Interviewer: A tryptophan on one of the target's loops is the most distinctive residue of this site. The target is a PRC-barrel domain-containing protein from a Chloroflexota bacterium, and the binder is a nanobody, each numbered sequentially, with no antibody scheme.

The target reads: MVGDRMFEDETSVAWRAMPRHAPVVGADGAEIGTAETLLADDDEDIFHGIVLKRKPGGEKVEIPARRITRITTRRVVTDLGPSDAQALPAYKEK

The starting binder reads: QVQLQESGGGLVQAGGSLRLSCAASGSNFSLYDVGWYRQAPGKEREQVAGIYSDGTTDYADSVKGRFTISRDNDTVYLQMNSLKPEDTAVYYCAAKDSRGRSSEPFELYWGQGTQVTVSS

In silico complex, binder last:
């Protein structure tokens, strides 16, 4: 499957262990940006998604947990096609 | 963890219907978010429909009004009506624990896939 090939020492991790600035890949395996922030409710142990910093451009957008298929020791894998990745809602810092 | 097995694929004429099943073994499947995905040759895998643990559902625009996702005990179904040749693909079910539990690795669990072929 595109974007889901394991490196020898790459393993799935819980969302709290998402690597800092992890590369984020789309359904075709292409990097679409980096994971900047967990969107979560730590007290309730609820994962809502991540903030993606786009490559190129650096715009911050939200990826909902529903579109994330795997979080590993090395990256975040999504099922987003190119048009889906372009249509993500902007993240507004508060 | 959960293990998934799809069934119900096959060859059908345009305008026909098929019902896919995704049977689960293992844990409390009602607490999982479950999706049907499809991949045609030369195309990206796309989500077709999803059903969440709270009972809400999602559909791709290309299948709205024709496909219905539902769930029952340990099984999730995809009723596919008014099938078109462009629906030809390998269909996969995939699931993850809806709670996103921090004690578990975050990953979808995938079935093996079932071929659906729609002839004109």
């Amino acid at each position: 499957m595109v974007g889901d090939r394991m490196f020898e020492d790459e393993t799935s991790v819980a969302w709290r262990a998402m690597p800092r600035h992890a590369p984020v890949v789309g359904a075709d395996g292409a990097e679409i940006g980096t994971a900047e922030t967990l969107l979560a409710d730590d007290d309730e142990d609820i994962f809502h998604g991540i903030v993606l910093k786009r490559k190129p451009g650096g715009e911050k957008v939200e990826i909902p947990a529903r579109r994330i298929t795997r979080i590993t020791t090395r990256r975040v894998v999504t099922d987003l096609g190119p048009s889906d990745a372009q249509a993500l809602p902007a993240y507004k810092e508060k | 963890q959960v293990q998934l097995q799809e069934s119900g694929g096959g060859l059908v004429q345009a305008g026909g219907s098929l019902r896919l099943s995704c049977a689960a073994s293992g844990s409390n499947f009602s607490l999982y978010d479950v999706g049907w995905y499809r991949q045609a040759p030369g195309k990206e895998r796309e989500q077709v429909a999803g059903i969440y643990s709270d009972g809400t559902t999602d559909y791709a625009d290309s299948v709205k009004g024709r496909f219905t996702i539902s769930r029952d005990n340990d099984t999730v179904y995809l009723q596919m009506n008014s099938l078109k040749p462009e629906d030809t693909a390998v269909y996969y079910c995939a699931a993850k624990d809806s709670r996103g539990r921090s004690s578990e690795p975050f990953e979808l669990y995938w079935g093996q896939g079932t071929q659906v072929t729609v002839s004109s």

What kind of evidence do we have?

Designer: Every structure and every gain, loss or tie is a computed estimate, with nothing measured.

Interviewer: The binder's Phe106, in CDR3, packs against target Phe47, Ile68, Arg70 and Ile71, and its backbone pairs with Val13 and Ile71. Will the target be bound less tightly with tyrosine in its place?

Designer: Yes, less tightly, by prediction, and no reliable pose emerges. The added hydroxyl may suit this largely greasy pocket poorly.

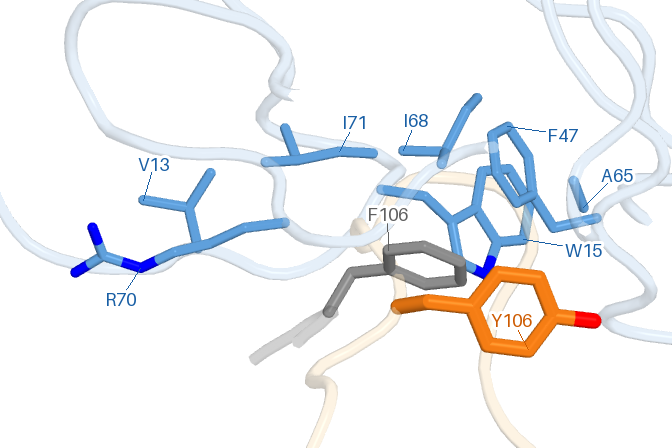
Tyrosine (orange) in place of binder Phe106 (gray), with target residues including Phe47, Ile68 and Ile71 in blue. Throughout, dashed lines are the polar contacts of just the one model drawn; the text goes by what most predictions agree on, which may be fewer bonds.

Interviewer: In CDR2, Tyr52 lies against Arg66 on a target helix. Characterise the effect of aspartate in its place.

Designer: Favourable: predicted binding improves, and this becomes the working design. Asp52 still touches Arg66. Binder Lys96 gains packing and a backbone hydrogen bond there, while binder Gly100 loses its bond to target Trp15. The gain may owe something to that rearrangement.

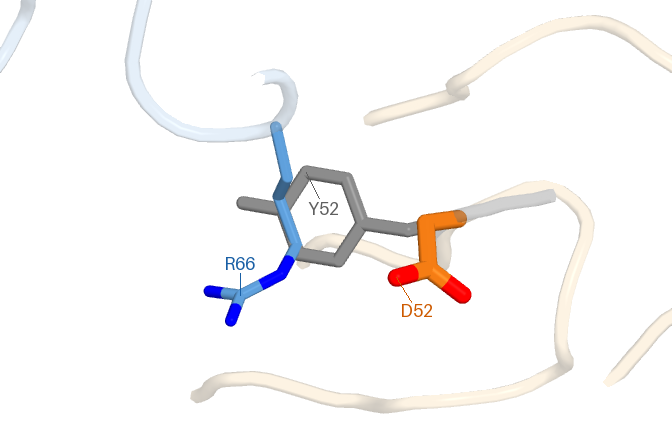
Aspartate in place of binder Tyr52, beside target Arg66.

Interviewer: That CDR3 lysine packs on target Arg66 and Ile68 and hydrogen-bonds to their backbones. Is a candidate with threonine in place of Lys96 a weaker or stronger partner?

Designer: Much weaker, it appears from the prediction, with no dependable pose. Threonine probably cannot reach the carbonyls that lysine's amine serves.

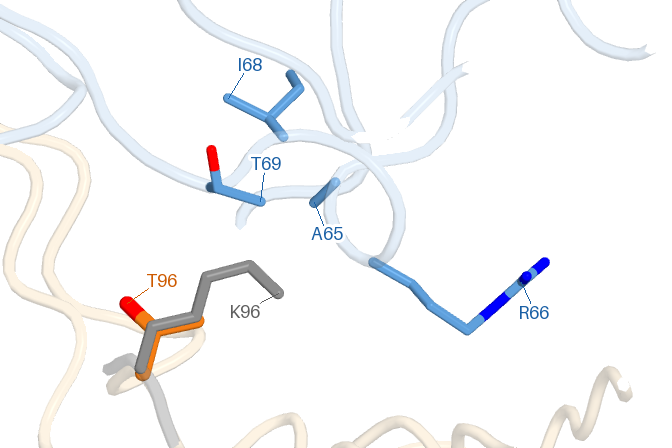
Threonine in place of binder Lys96, near target Arg66 and Ile68.

Interviewer: Suppose tyrosine were introduced in place of Pro105, which rests on target Ser12 from CDR3. What would happen?

Designer: Predicted binding would weaken, and the placement becomes uncertain. Proline may hold the loop in shape next to Phe106.

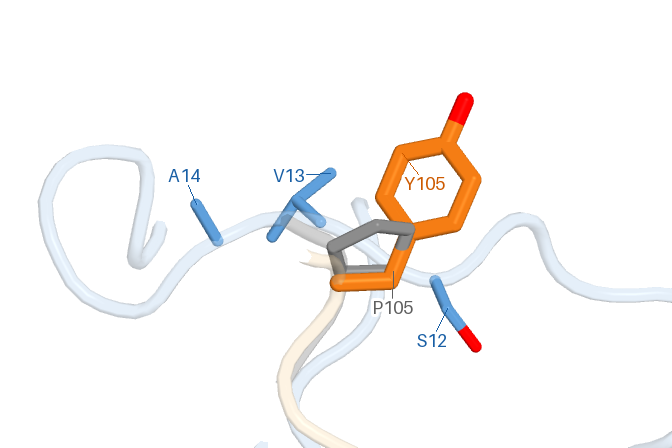
Tyrosine in place of binder Pro105, near target Ser12 and Val13.

Interviewer: What do serine in place of Thr56 and leucine in place of Gly100 do together? The CDR2 threonine grazes target Arg66, and the CDR3 glycine makes backbone bonds with target Arg16 and Asp45.

Designer: They strengthen predicted binding, and both enter the working design. Ser56 has no lasting contact. Leu100 keeps those bonds, adds one to target Trp15, and packs on Trp15, Asp42, Asp45 and Ile46, while binder Tyr37 gains packing on target Asp79. Leucine plausibly covers surface that glycine leaves bare, though neither replacement is seen alone.

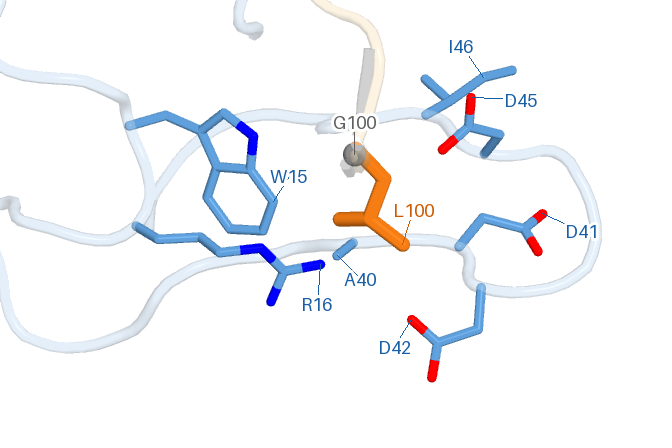
Leucine in place of binder Gly100, among target Trp15, Asp42, Asp45 and Ile46.

Interviewer: Next come serine in place of Asp52, serine in place of Leu100 and proline in place of Glu107. Asp52 now only brushes target Arg66, Leu100 sits against Trp15, and Glu107, in CDR3, hydrogen-bonds to target Ser12 and forms a salt bridge with Arg70. Is the target bound less tightly?

Designer: Yes, far less tightly in the model, which finds no convincing pose. Lost leucine packing or a proline-constrained backbone could be responsible, but the effects cannot be separated.

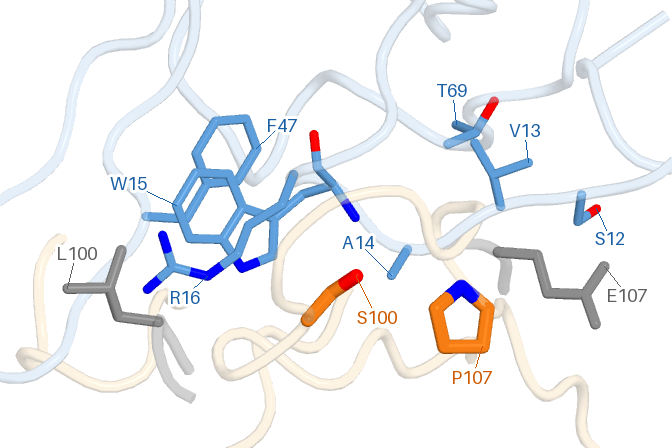
Serine in place of binder Leu100 and proline in place of Glu107, near target Ser12, Trp15 and Arg16.

Interviewer: Phe106 now also touches target Trp15 in its pocket. Characterise the effect of arginine in its place.

Designer: Strongly unfavourable: predicted binding suffers, and no pose is trustworthy. Burying a charge beside target Arg70 is probably costly. As with tyrosine, the pocket seems to prefer a nonpolar ring.

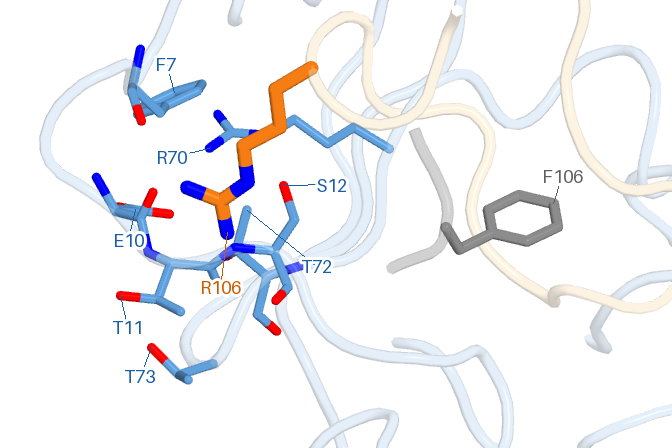
Arginine in place of binder Phe106, with target Phe7, Ser12 and Arg70.

Interviewer: Take histidine in place of Asp52, which skims target Arg66, with serine in place of Lys96, which bonds to the backbone of target Ala65, Arg66 and Ile68. Weaker or stronger?

Designer: Far weaker, the prediction suggests, without a settled pose. Losing the lysine fits the threonine result, although histidine may contribute.

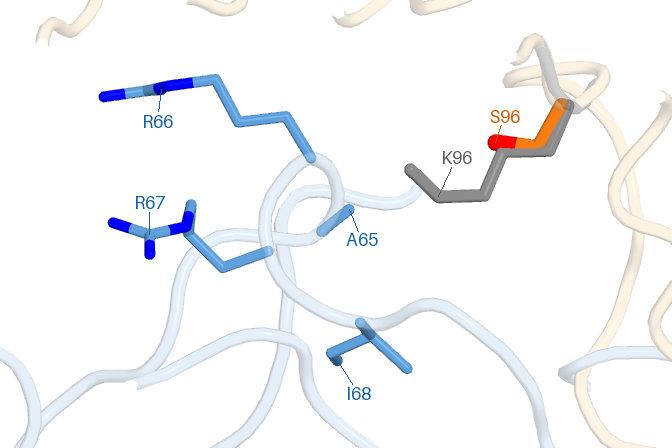
Serine in place of binder Lys96, near target Ala65, Arg66 and Ile68.

Interviewer: Suppose we put glutamate in place of Asp33 in CDR1, and tyrosine in place of both Asp52 and Asp58 in CDR2. All touch target Arg66, Asp52 only lightly, and Asp58 forms salt bridges with Arg66 and Arg67.

Designer: Binding would probably weaken, as modelled. The pose shifts: Tyr52 packs on Arg66, but Glu33 and Tyr58 make no stable contact. Binder Ser102 gains contacts with target Trp15 and Arg16, while Lys96 loses its bonds to Ala65 and Arg66. Those losses around the helix may outweigh the gains, with no single replacement clearly to blame.

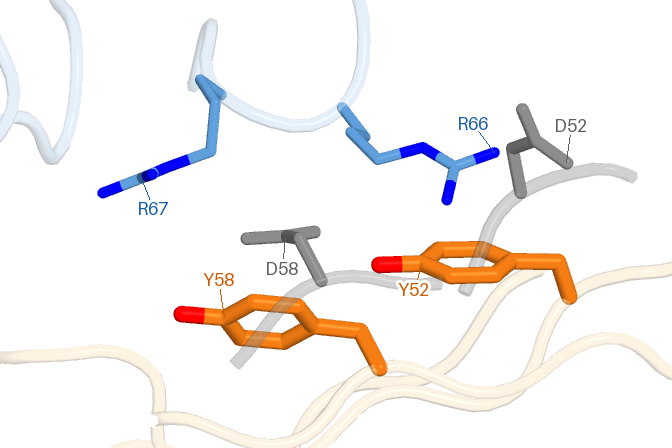
Tyrosines in place of binder Asp52 and Asp58, near target Arg66 and Arg67.

Interviewer: What about leucine in place of both Asp33 and Lys96, plus arginine in place of Pro105? Asp33 leans on target Arg66, Lys96 bonds to the neighbouring backbone, and Pro105 touches target Ser12.

Designer: They weaken predicted binding greatly, leaving no credible pose. Leucine cannot supply lysine's hydrogen bonds, though the other replacements could hurt too.

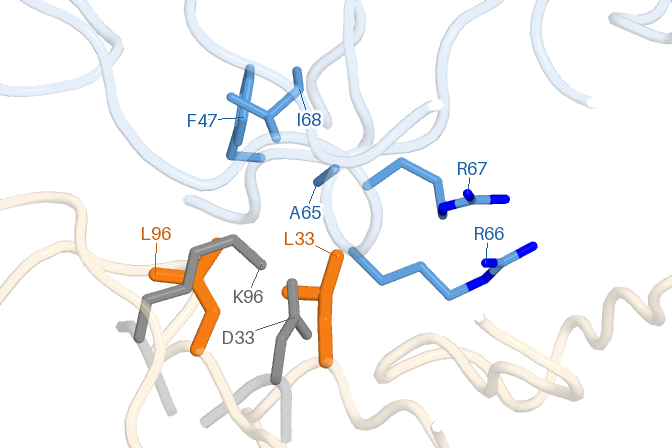
Leucines in place of binder Lys96 and Asp33, near target Phe47, Arg66 and Ile68.

Interviewer: Consider isoleucine in place of Asn28, threonine in place of Ser98 and glutamine in place of Glu107. Asn28, in CDR1, makes no regular contact; Ser98, in CDR3, pairs backbones with target Phe47; Glu107 engages target Ser12 and Arg70. Is the target bound less tightly?

Designer: No, more tightly, by prediction, and all three join the working design. Ile28 stays clear, Thr98 keeps the pairing, and Gln107 keeps the Ser12 bond and Arg70 packing without the salt bridge. Binder Tyr37 and Gln47 lose contact with target Asp79. The contacts do not explain the gain, though threonine's liking for extended backbone might help.

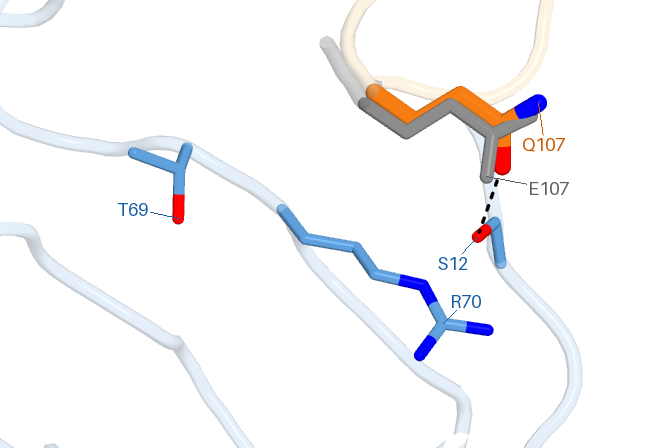
Glutamine in place of binder Glu107, near target Ser12, Thr69 and Arg70.

Interviewer: Asp58 now makes only glancing contact with target Arg66. Characterise the effect of glutamine in its place.

Designer: Neutral: predicted binding is essentially unaltered, so Asp58 stays. Glutamine touches Arg66 just as lightly, suggesting the charge matters little in this pose.

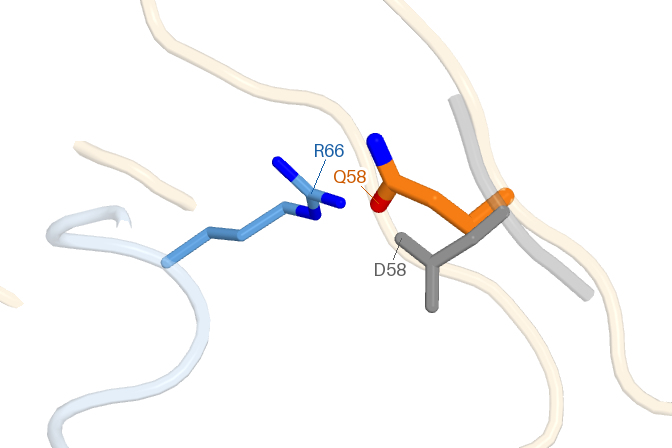
Glutamine in place of binder Asp58, beside target Arg66.

Interviewer: Ser102, in CDR3, just brushes target Ala14 and Trp15. Is a candidate with leucine in its place weaker or stronger?

Designer: Much weaker, it appears from the model, which cannot place it with confidence. Such slight contacts hardly explain that; perhaps the loop needs something small or polar here.

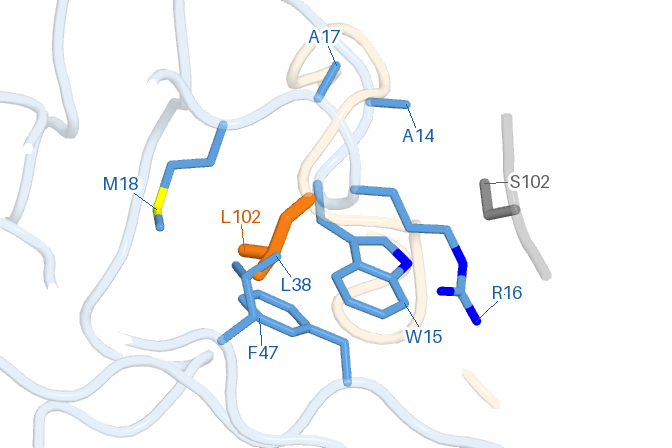
Leucine in place of binder Ser102, near target Ala14, Trp15 and Arg16.

Interviewer: Suppose asparagine were put in place of Asp52, arginine in place of Ser53 and glutamate in place of Gln107. The CDR2 pair graze target Arg66 and Ile46 respectively, and Gln107 touches target Ser12 and Arg70.

Designer: Predicted binding would fall sharply. Yet Asn52 packs on Arg66, Arg53 packs on Ile46 and bonds to the backbone of target Glu44 and Asp45, and Glu107 restores the salt bridge. Binder Lys96 and Leu100 gain contacts too. None of this accounts for the loss, so added contacts alone are a poor guide.

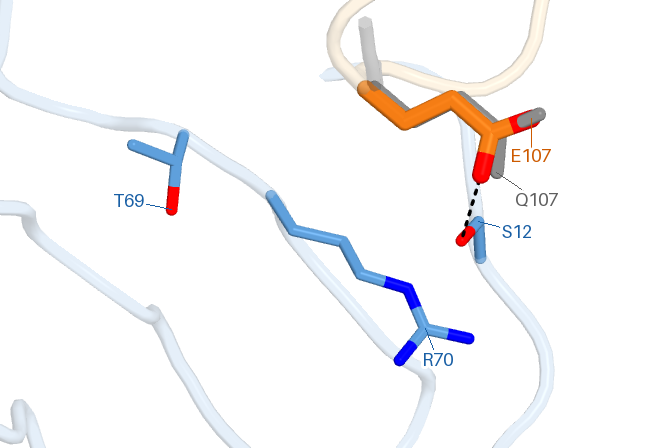
Glutamate in place of binder Gln107, near target Ser12, Thr69 and Arg70.

Interviewer: What does tyrosine in place of Asp52 do alone, given how little the aspartate touches target Arg66?

Designer: It strengthens predicted binding greatly and is carried forward. Tyr52 packs on Arg66, binder Lys96 gains a bond to target Ile68's backbone, and Leu100 reaches target Ala40. A ring can lie well against arginine, but aspartate is preferred in the starting background, so the benefit seems to depend on the other replacements acquired since.

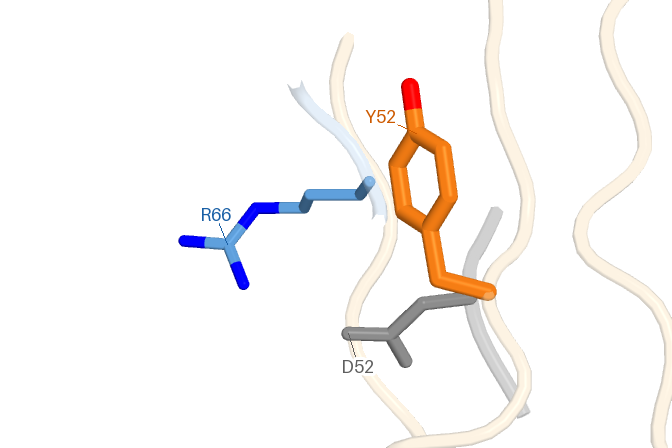
Tyrosine in place of binder Asp52, beside target Arg66.

Interviewer: Will the target be bound less tightly with aspartate in place of Pro105, which still rests on target Ser12?

Designer: Yes, far less tightly, as computed. Asp105 holds no contact, Lys96 loses its bond to target Arg66, and Leu100 loses target Ala40 and Ile46. Such distant losses fit the idea that proline shapes the whole loop.

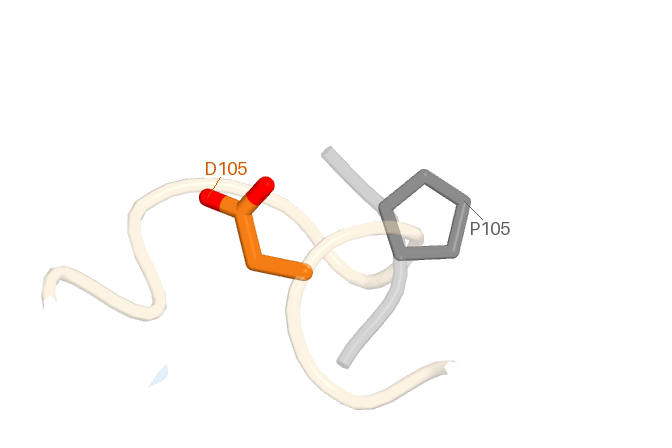
Aspartate in place of binder Pro105, with no target residue near enough to draw.

Interviewer: Which design comes out best overall?

Designer: The one with Tyr52 restored, carrying Ile28, Ser56, Thr98, Leu100 and Gln107. It is predicted to bind far better than the start, with a confidently modelled interface.

Its sequence reads: QVQLQESGGGLVQAGGSLRLSCAASGSIFSLYDVGWYRQAPGKEREQVAGIYSDGSTDYADSVKGRFTISRDNDTVYLQMNSLKPEDTAVYYCAAKDTRLRSSEPFQLYWGQGTQVTVSS

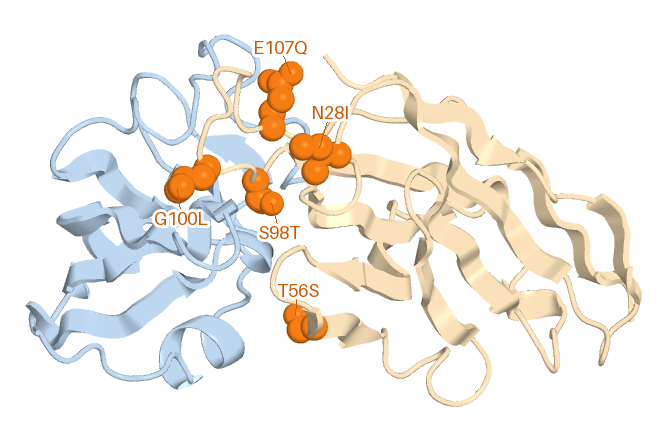
The final complex, with the target pale blue, the binder pale orange and side chains that differ from the start as orange spheres.

Interviewer: What does this target want from a binder?

Designer: The predictions favour an interface carried mainly by CDR3. They favour phenylalanine at 106 in the pocket of target Trp15, Phe47, Ile68 and Ile71, and lysine at 96 to reach the backbone of Ala65, Arg66 and Ile68. Backbone pairing from binder positions 98, 100 and 106 runs through the site. Leucine at 100, against target Trp15 and Ile46, and glutamine at 107, beside Ser12, look suitable, though each arrives with other replacements. Around target Arg66, the best design offers Tyr52, Asp33 and a salt bridge from Asp54, with tyrosine's advantage depending on context.

The predictions disfavour polar or charged groups at binder position 106, a shorter, uncharged residue at 96, leucine at 102 and replacing Pro105. Nor does a salt bridge to target Arg70 appear necessary.